The target is a serine/threonine protein kinase, or possibly one domain of it. Its site combines helical residues, including I31, E32, L35, I36, D39 and K109, with loop residues such as K3, K6, D30, R113 and S137.

Target sequence: MTKLTKNISRHEVECKCNGSFGVCHAKGIDIEAALIVQDACDHFAEKRGLERSIVLINSASRCAGYNDAPVSEGGAGGSKNSYHKTAMAIDHRIQGVSIKDLYDYYNKKYPNRLGLGYYPPNEEKGTRGFVHLDSRSRRARW

The starting design is a 66-residue minibinder: QSPEEEAREYEDLAMEALYRKYRQGRISREEAIERATEHLRLIARSYGRRSLVRALRRRFERMLRQ

This is the structural model for those sequences.
């Protein structure tokens, strides 16, 4: 099966390293995180009158080498304690849904758990923005 | 794969994942039930299976006692 959930393929959650840091075992994701993102896809498709959403995944599972290496060296430049390294995090957006609306959906629905990071669009850099979501038991917001 | 088979697969994956987290001591029994039930409700919405959530939760509760 090539799908992880209805809107997420297995390939989309794999590490982006392309073997640049040796053999990579970061291929899967915590199914709880994937199901939470799938719920958002279903919610916004219904709200917008669409058959389905289009989710755009920037990054999910990361091997240690890729996560820790700086962007200048082709890495992700991530935190050493990142939940991407434990295959629990998904950086994503939903086409046609503002980053604020996506973040607010998760924040309201999960008041007592998840890591959620708000990364708005940056017009000067031409970046679209994203929400970081990880399936941790405790609440973290940034 | 039919939608029904897909839904059952996701139900089983969610329950298995929460069972493993519980057995590993990462979450309490009560938290495992709560989180599994929420996942089951999400799946039920996506596949039109809302009538099954109570039965699946009860099955998961029995699984946790094993």

All structures and binding changes here are computed predictions, not measurements. Each candidate adds mutations to the best binder so far, called the reference, and is compared with it.

## Candidate 1

In helix 2, H39 hydrogen-bonds to target E32 and lies against L35 and I36, L42 rests on target D39, and Y47 grazes target K6. How is the H39F, L42S, Y47E variant predicted to fare?

It fares far worse, with no reliable placement on the target. Phenylalanine cannot make histidine's hydrogen bond, but any of the three mutations could contribute.

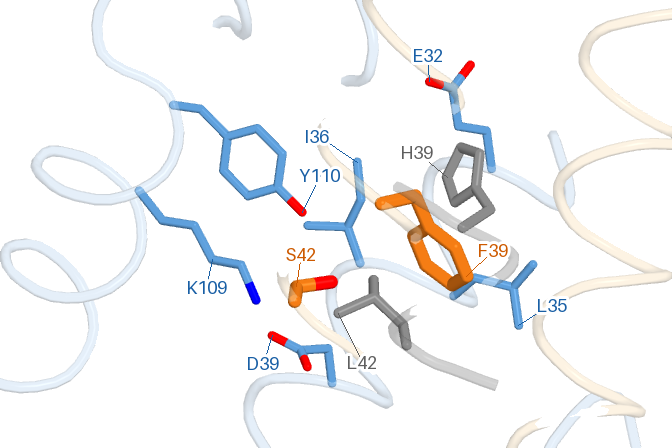
H39F and L42S near target E32, L35, I36 and D39, with old side chains gray, new ones orange and target residues blue. Each close-up shows one of several predicted models, with close polar atoms joined by dashes; only those that persist from model to model count as bonds in the text.

## Candidate 2

L18, in helix 1, leans on target E32. Is it correct that L18Y outperforms the reference in predicted binding?

No, it underperforms badly and has no dependable pose. Tyrosine may be too bulky for the space around E32.

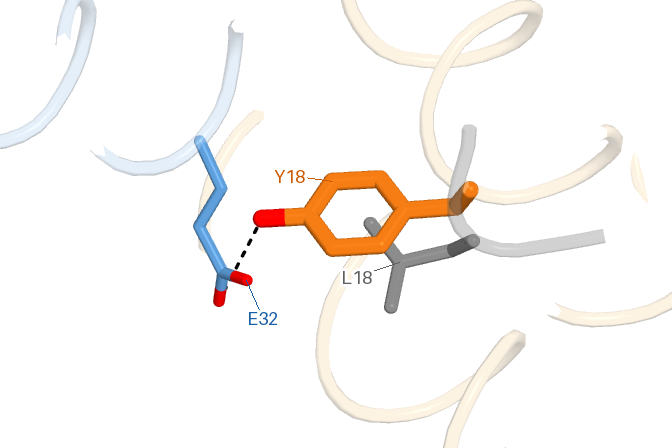
L18Y beside target E32.

## Candidate 3

L13 and A17 in helix 1 brush target I31, while I43 in helix 2 sits against target L35. Following L13K, A17E and I43L, how does predicted binding compare?

It is far worse, and no convincing complex forms. New charges may suit nonpolar I31 poorly, though the three effects cannot be separated.

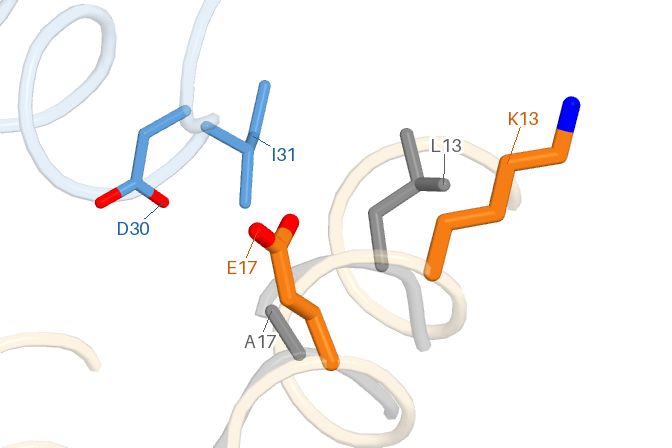
L13K and A17E near target D30 and I31, overlaid on the earlier design's pose.

## Candidate 4

E9 in helix 1 touches target M1. In helix 2, E38 forms a salt bridge with target K109, and R45 forms one with target D39 while lying near the like-charged K109. How does the E9Y, E38D, R45M variant fare in the prediction?

It fares better and becomes the reference. Y9 hydrogen-bonds to the backbone of target L4, while D38 and M45 make no lasting contact. Binder A17 now rests on target I31, and binder L42 on K109. Both salt bridges appear dispensable, but no single mutation can take the credit.

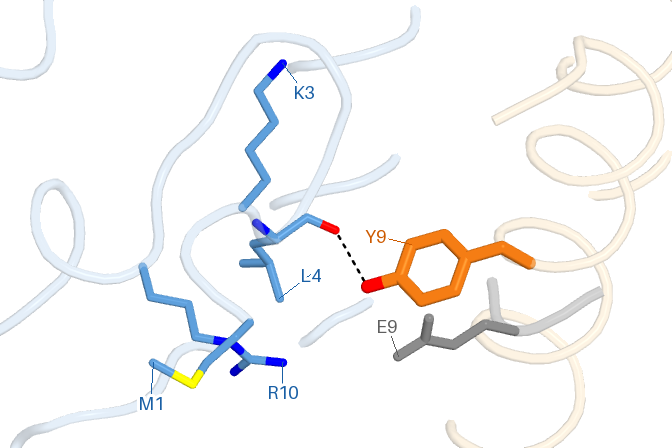
E9Y among target M1, K3, L4 and R10.

## Candidate 5

R35, in helix 2, forms a salt bridge with target E32, hydrogen-bonds to S137 and lies against R113 despite their like charges. Is R35K expected to outperform the reference?

No, it falls far short, with no credible pose. Lysine keeps the charge, so arginine's reach and flat, branched tip probably matter.

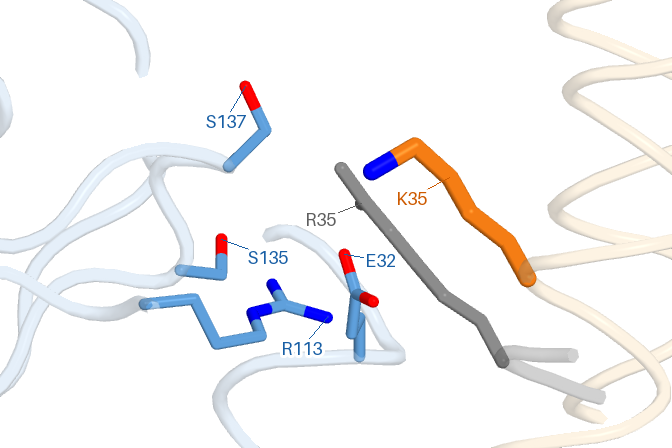
R35K near target E32, R113 and S137.

## Candidate 6

L42 now contacts target D39 and K109. Following L42F, how does modelled binding compare?

It is comparable, and the reference stays. F42 keeps both contacts and adds target Y110, so there seems to be room for a ring but little reward.

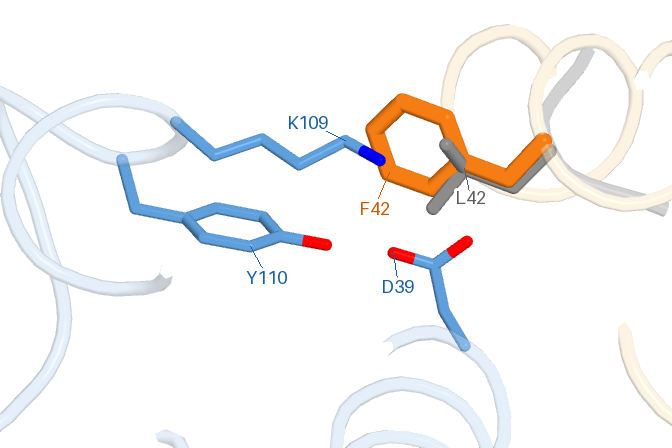
L42F with target D39, K109 and Y110.

## Candidate 7

A14, in helix 1, only just reaches target L35. How is A14Q predicted to fare?

It fares far worse and cannot be placed with confidence. A polar amide is probably a poor partner for the leucine.

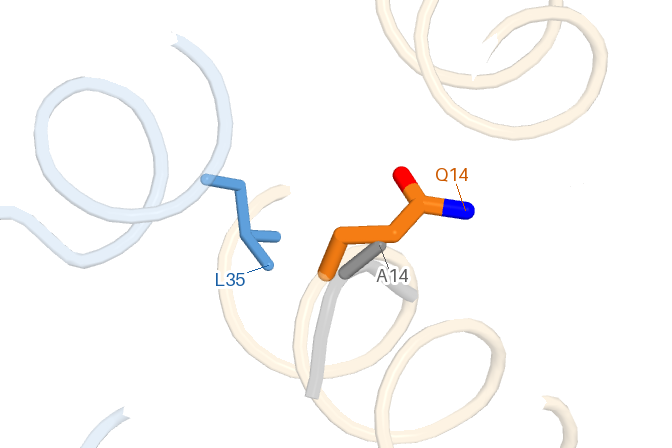
A14Q facing target L35.

## Candidate 8

Loop residue R26 skims target M88. R35 engages target E32, R113 and S137, and H39 engages target E32, L35 and I36. Is it correct that R26H, R35Q and H39R together improve predicted binding?

No, the variant underperforms greatly and lacks a reliable pose. Given R35K, losing that arginine might be enough, although the other mutations may contribute.

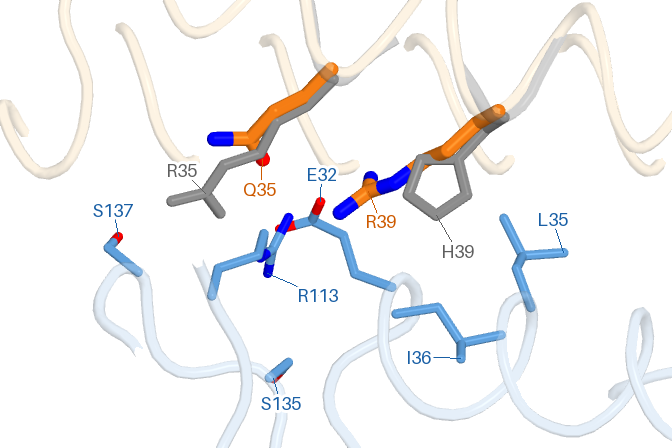
H39R and R35Q near target E32, L35, I36 and R113, overlaid on the earlier design's pose.

## Candidate 9

K21, in helix 1, forms salt bridges with target D30 and E32. Following K21Q, how does expected binding compare?

It is far worse, with no settled pose. Neutral glutamine cannot offset the two acids, which likely explains the loss.

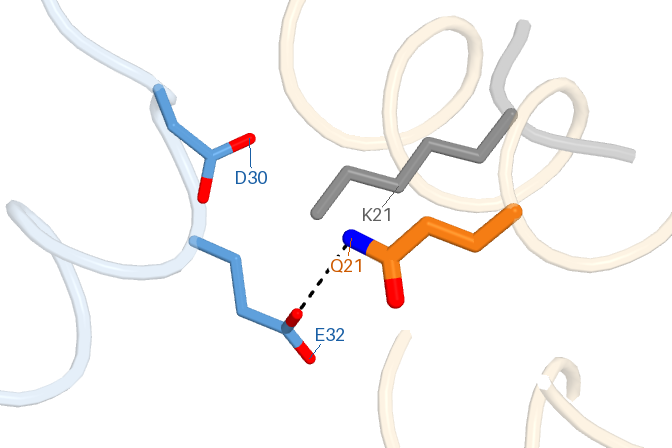
K21Q near target D30 and E32.

## Candidate 10

Y10, in helix 1, lies against target T5 and L35 and hydrogen-bonds to the backbone of K6. How does Y10Q fare in the prediction?

It fares better and is carried forward. Q10 keeps the backbone hydrogen bond but gives up the packing. The ring seems unnecessary, though the contacts do not explain the gain.

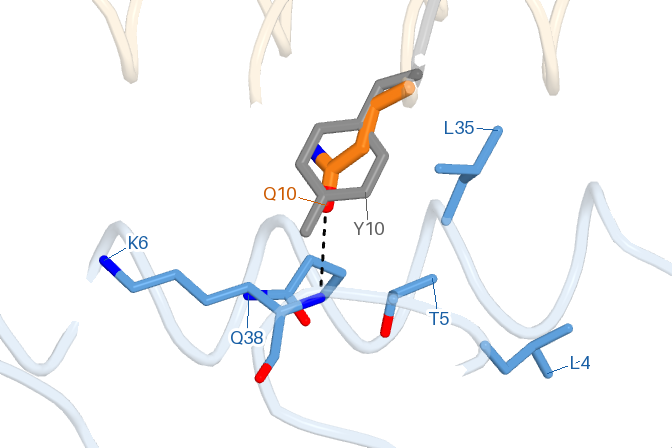
Y10Q near target T5, K6 and L35.

## Candidate 11

R35 still contacts target E32, R113 and S137. Is R35K predicted to outperform the updated reference?

No, it again does far worse, without a trustworthy pose. The repeat strengthens the inference that charge alone is insufficient here.

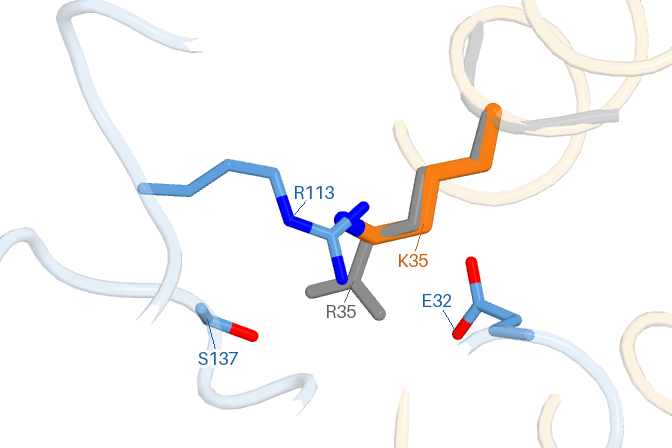
R35K near target E32, R113 and S137, overlaid on the earlier design's pose.

## Candidate 12

A14 still makes only glancing contact with target L35. Following A14I, how does computed binding compare?

It is better, and I14 joins the reference, nestling against target I31, E32 and L35. Since glutamine did poorly, the gain probably comes from nonpolar bulk and not size alone.

Elsewhere, binder E6 gains a salt bridge with target K3, and binder Q10 settles against T5 and L35. Binder Y9 and Q10 lose their hydrogen bonds to the target backbone, and A17 eases away from I31.

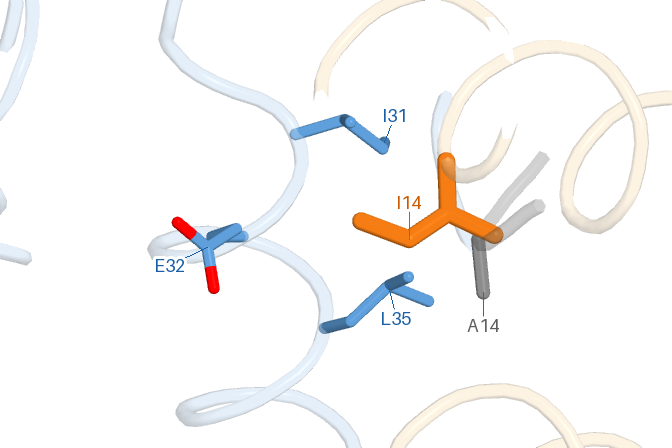
A14I with target I31, E32 and L35.

## Candidate 13

A17 is barely in reach of target I31, and L42 rests on target D39. How is the A17N, L42S variant predicted to fare?

It fares better, so both mutations are kept. N17 hydrogen-bonds to target D30 and lies against I31, while S42 touches and hydrogen-bonds to D39. Binder S46 loses a hydrogen bond to target K6. Neutral donors plausibly suit these acids, though neither mutation is tested alone. The result also suggests L42S was not the main problem in candidate 1.

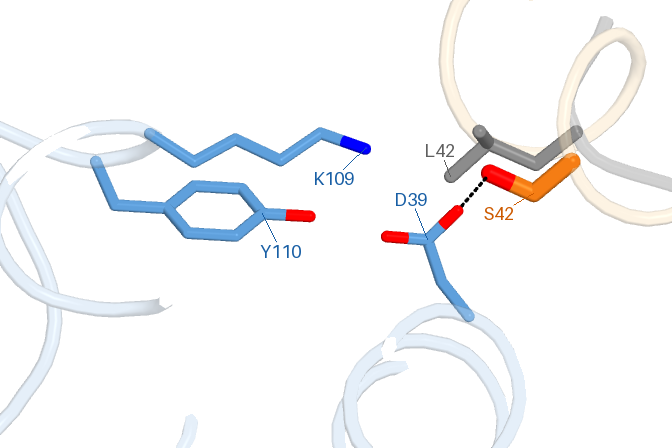
L42S near target D39, K109 and Y110.

## Candidate 14

In helix 1, E6 forms a salt bridge with target K3, Q10 touches target T5, and L18 touches target E32. Is it correct that E6R, Q10P and L18F together outperform the reference in modelled binding?

No, they underperform severely, leaving no reliable pose. Each is suspect: arginine could repel K3, proline disrupts helices, and phenylalanine is a ring like the unfavorable tyrosine at 18.

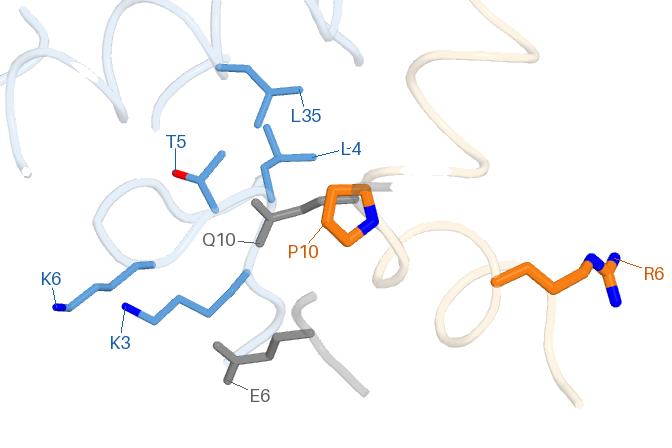
Q10P and E6R near target K3, T5 and K6.

## Candidate 15

E6 both lies against target K3 and pairs with its charge. Following E6Y, how does predicted binding compare?

It is worse. Y6 has no stable contact with the target, suggesting that the salt bridge is useful.

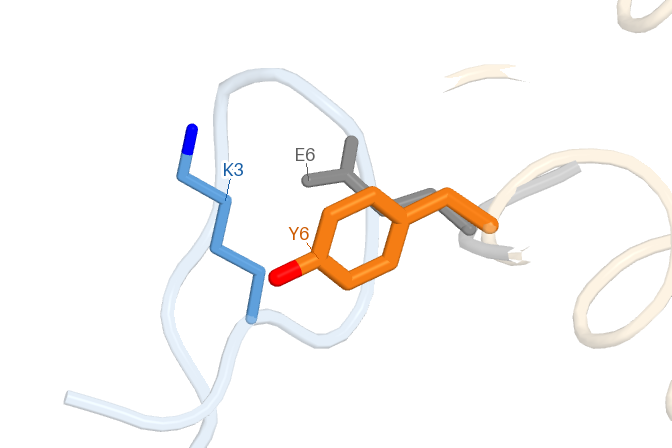
E6Y beside target K3.

## Candidate 16

L13 rests on target I31, K21 pairs with target D30 and E32, and Y47 lies against target K6. How is the L13K, K21R, Y47E variant expected to fare?

It fares far worse, with no convincing pose. L13K and Y47E each appeared in an earlier poor combination, so arginine at 21 cannot be singled out.

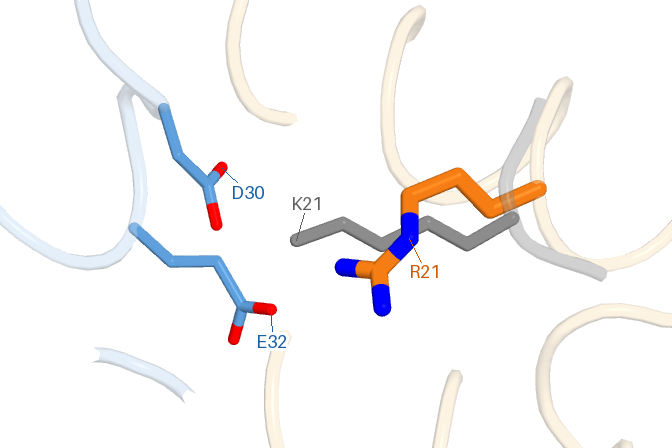
K21R near target D30 and E32, overlaid on the earlier design's pose.

## Candidate 17

N17 hydrogen-bonds to target D30 and touches I31. Is N17E predicted to outperform the reference?

No, it underperforms. E17 still touches I31 but replaces the hydrogen bond with a negative charge near D30, so repulsion is the likely cause. Contacts also shift elsewhere: binder S42 gains a hydrogen bond to target K109, for example, while binder E6 loses its salt bridge with K3.

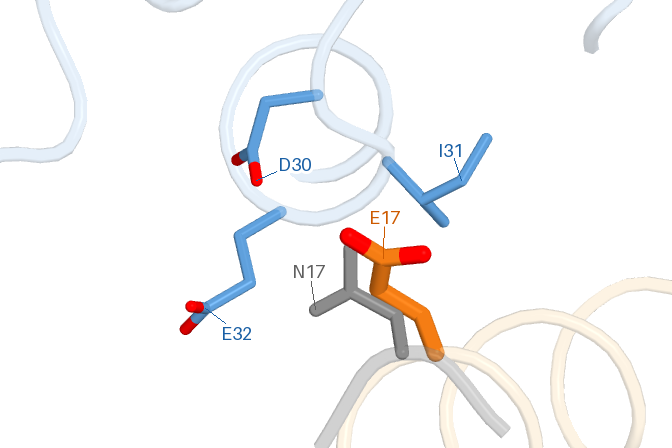
N17E near target D30, I31 and E32.

## What the predictions favor

The best design is candidate 13, carrying E9Y, Y10Q, A14I, A17N, E38D, L42S and R45M. It has a confidently modelled interface and is predicted to bind far better than the start.

Final sequence: QSPEEEARYQEDLIMENLYRKYRQGRISREEAIERATDHLRSIAMSYGRRSLVRALRRRFERMLRQ

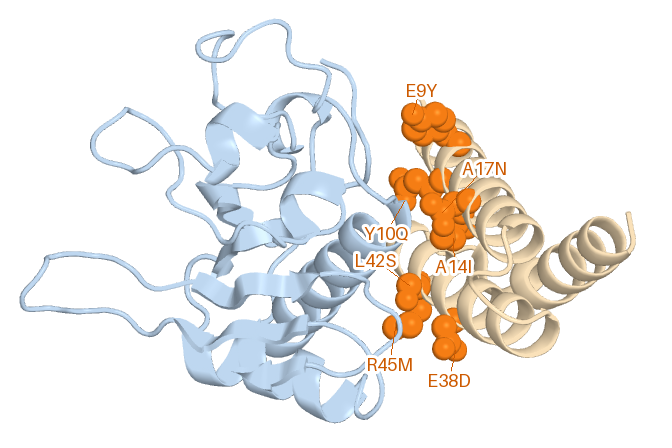
The final complex, with the target pale blue, the binder pale orange and side chains that differ from the start as orange spheres.

The predictions favor a binder built around target E32. Binder K21 supplies positive charge to E32 and D30, R35 links E32 to S137, and L18 lies alongside. Binder H39 adds a hydrogen bond, though it is never mutated alone.

Target I31 and L35 favor nonpolar partners, most clearly isoleucine at binder position 14, with L13 and I43 also in contact. Neutral hydrogen-bond donors at binder 17 and 42, favored as a pair, meet target D30 and D39. Toward the target's N-terminus, the predictions prefer glutamate at binder 6, facing K3, and glutamine over tyrosine at binder 10.

They argue against replacing R35, even with lysine, and against neutralizing K21. They also disfavor a ring at binder 18, a polar amide at 14 and an acid at 17. Extra contact is not enough in itself, as phenylalanine at 42 touches more of the target for no predicted gain.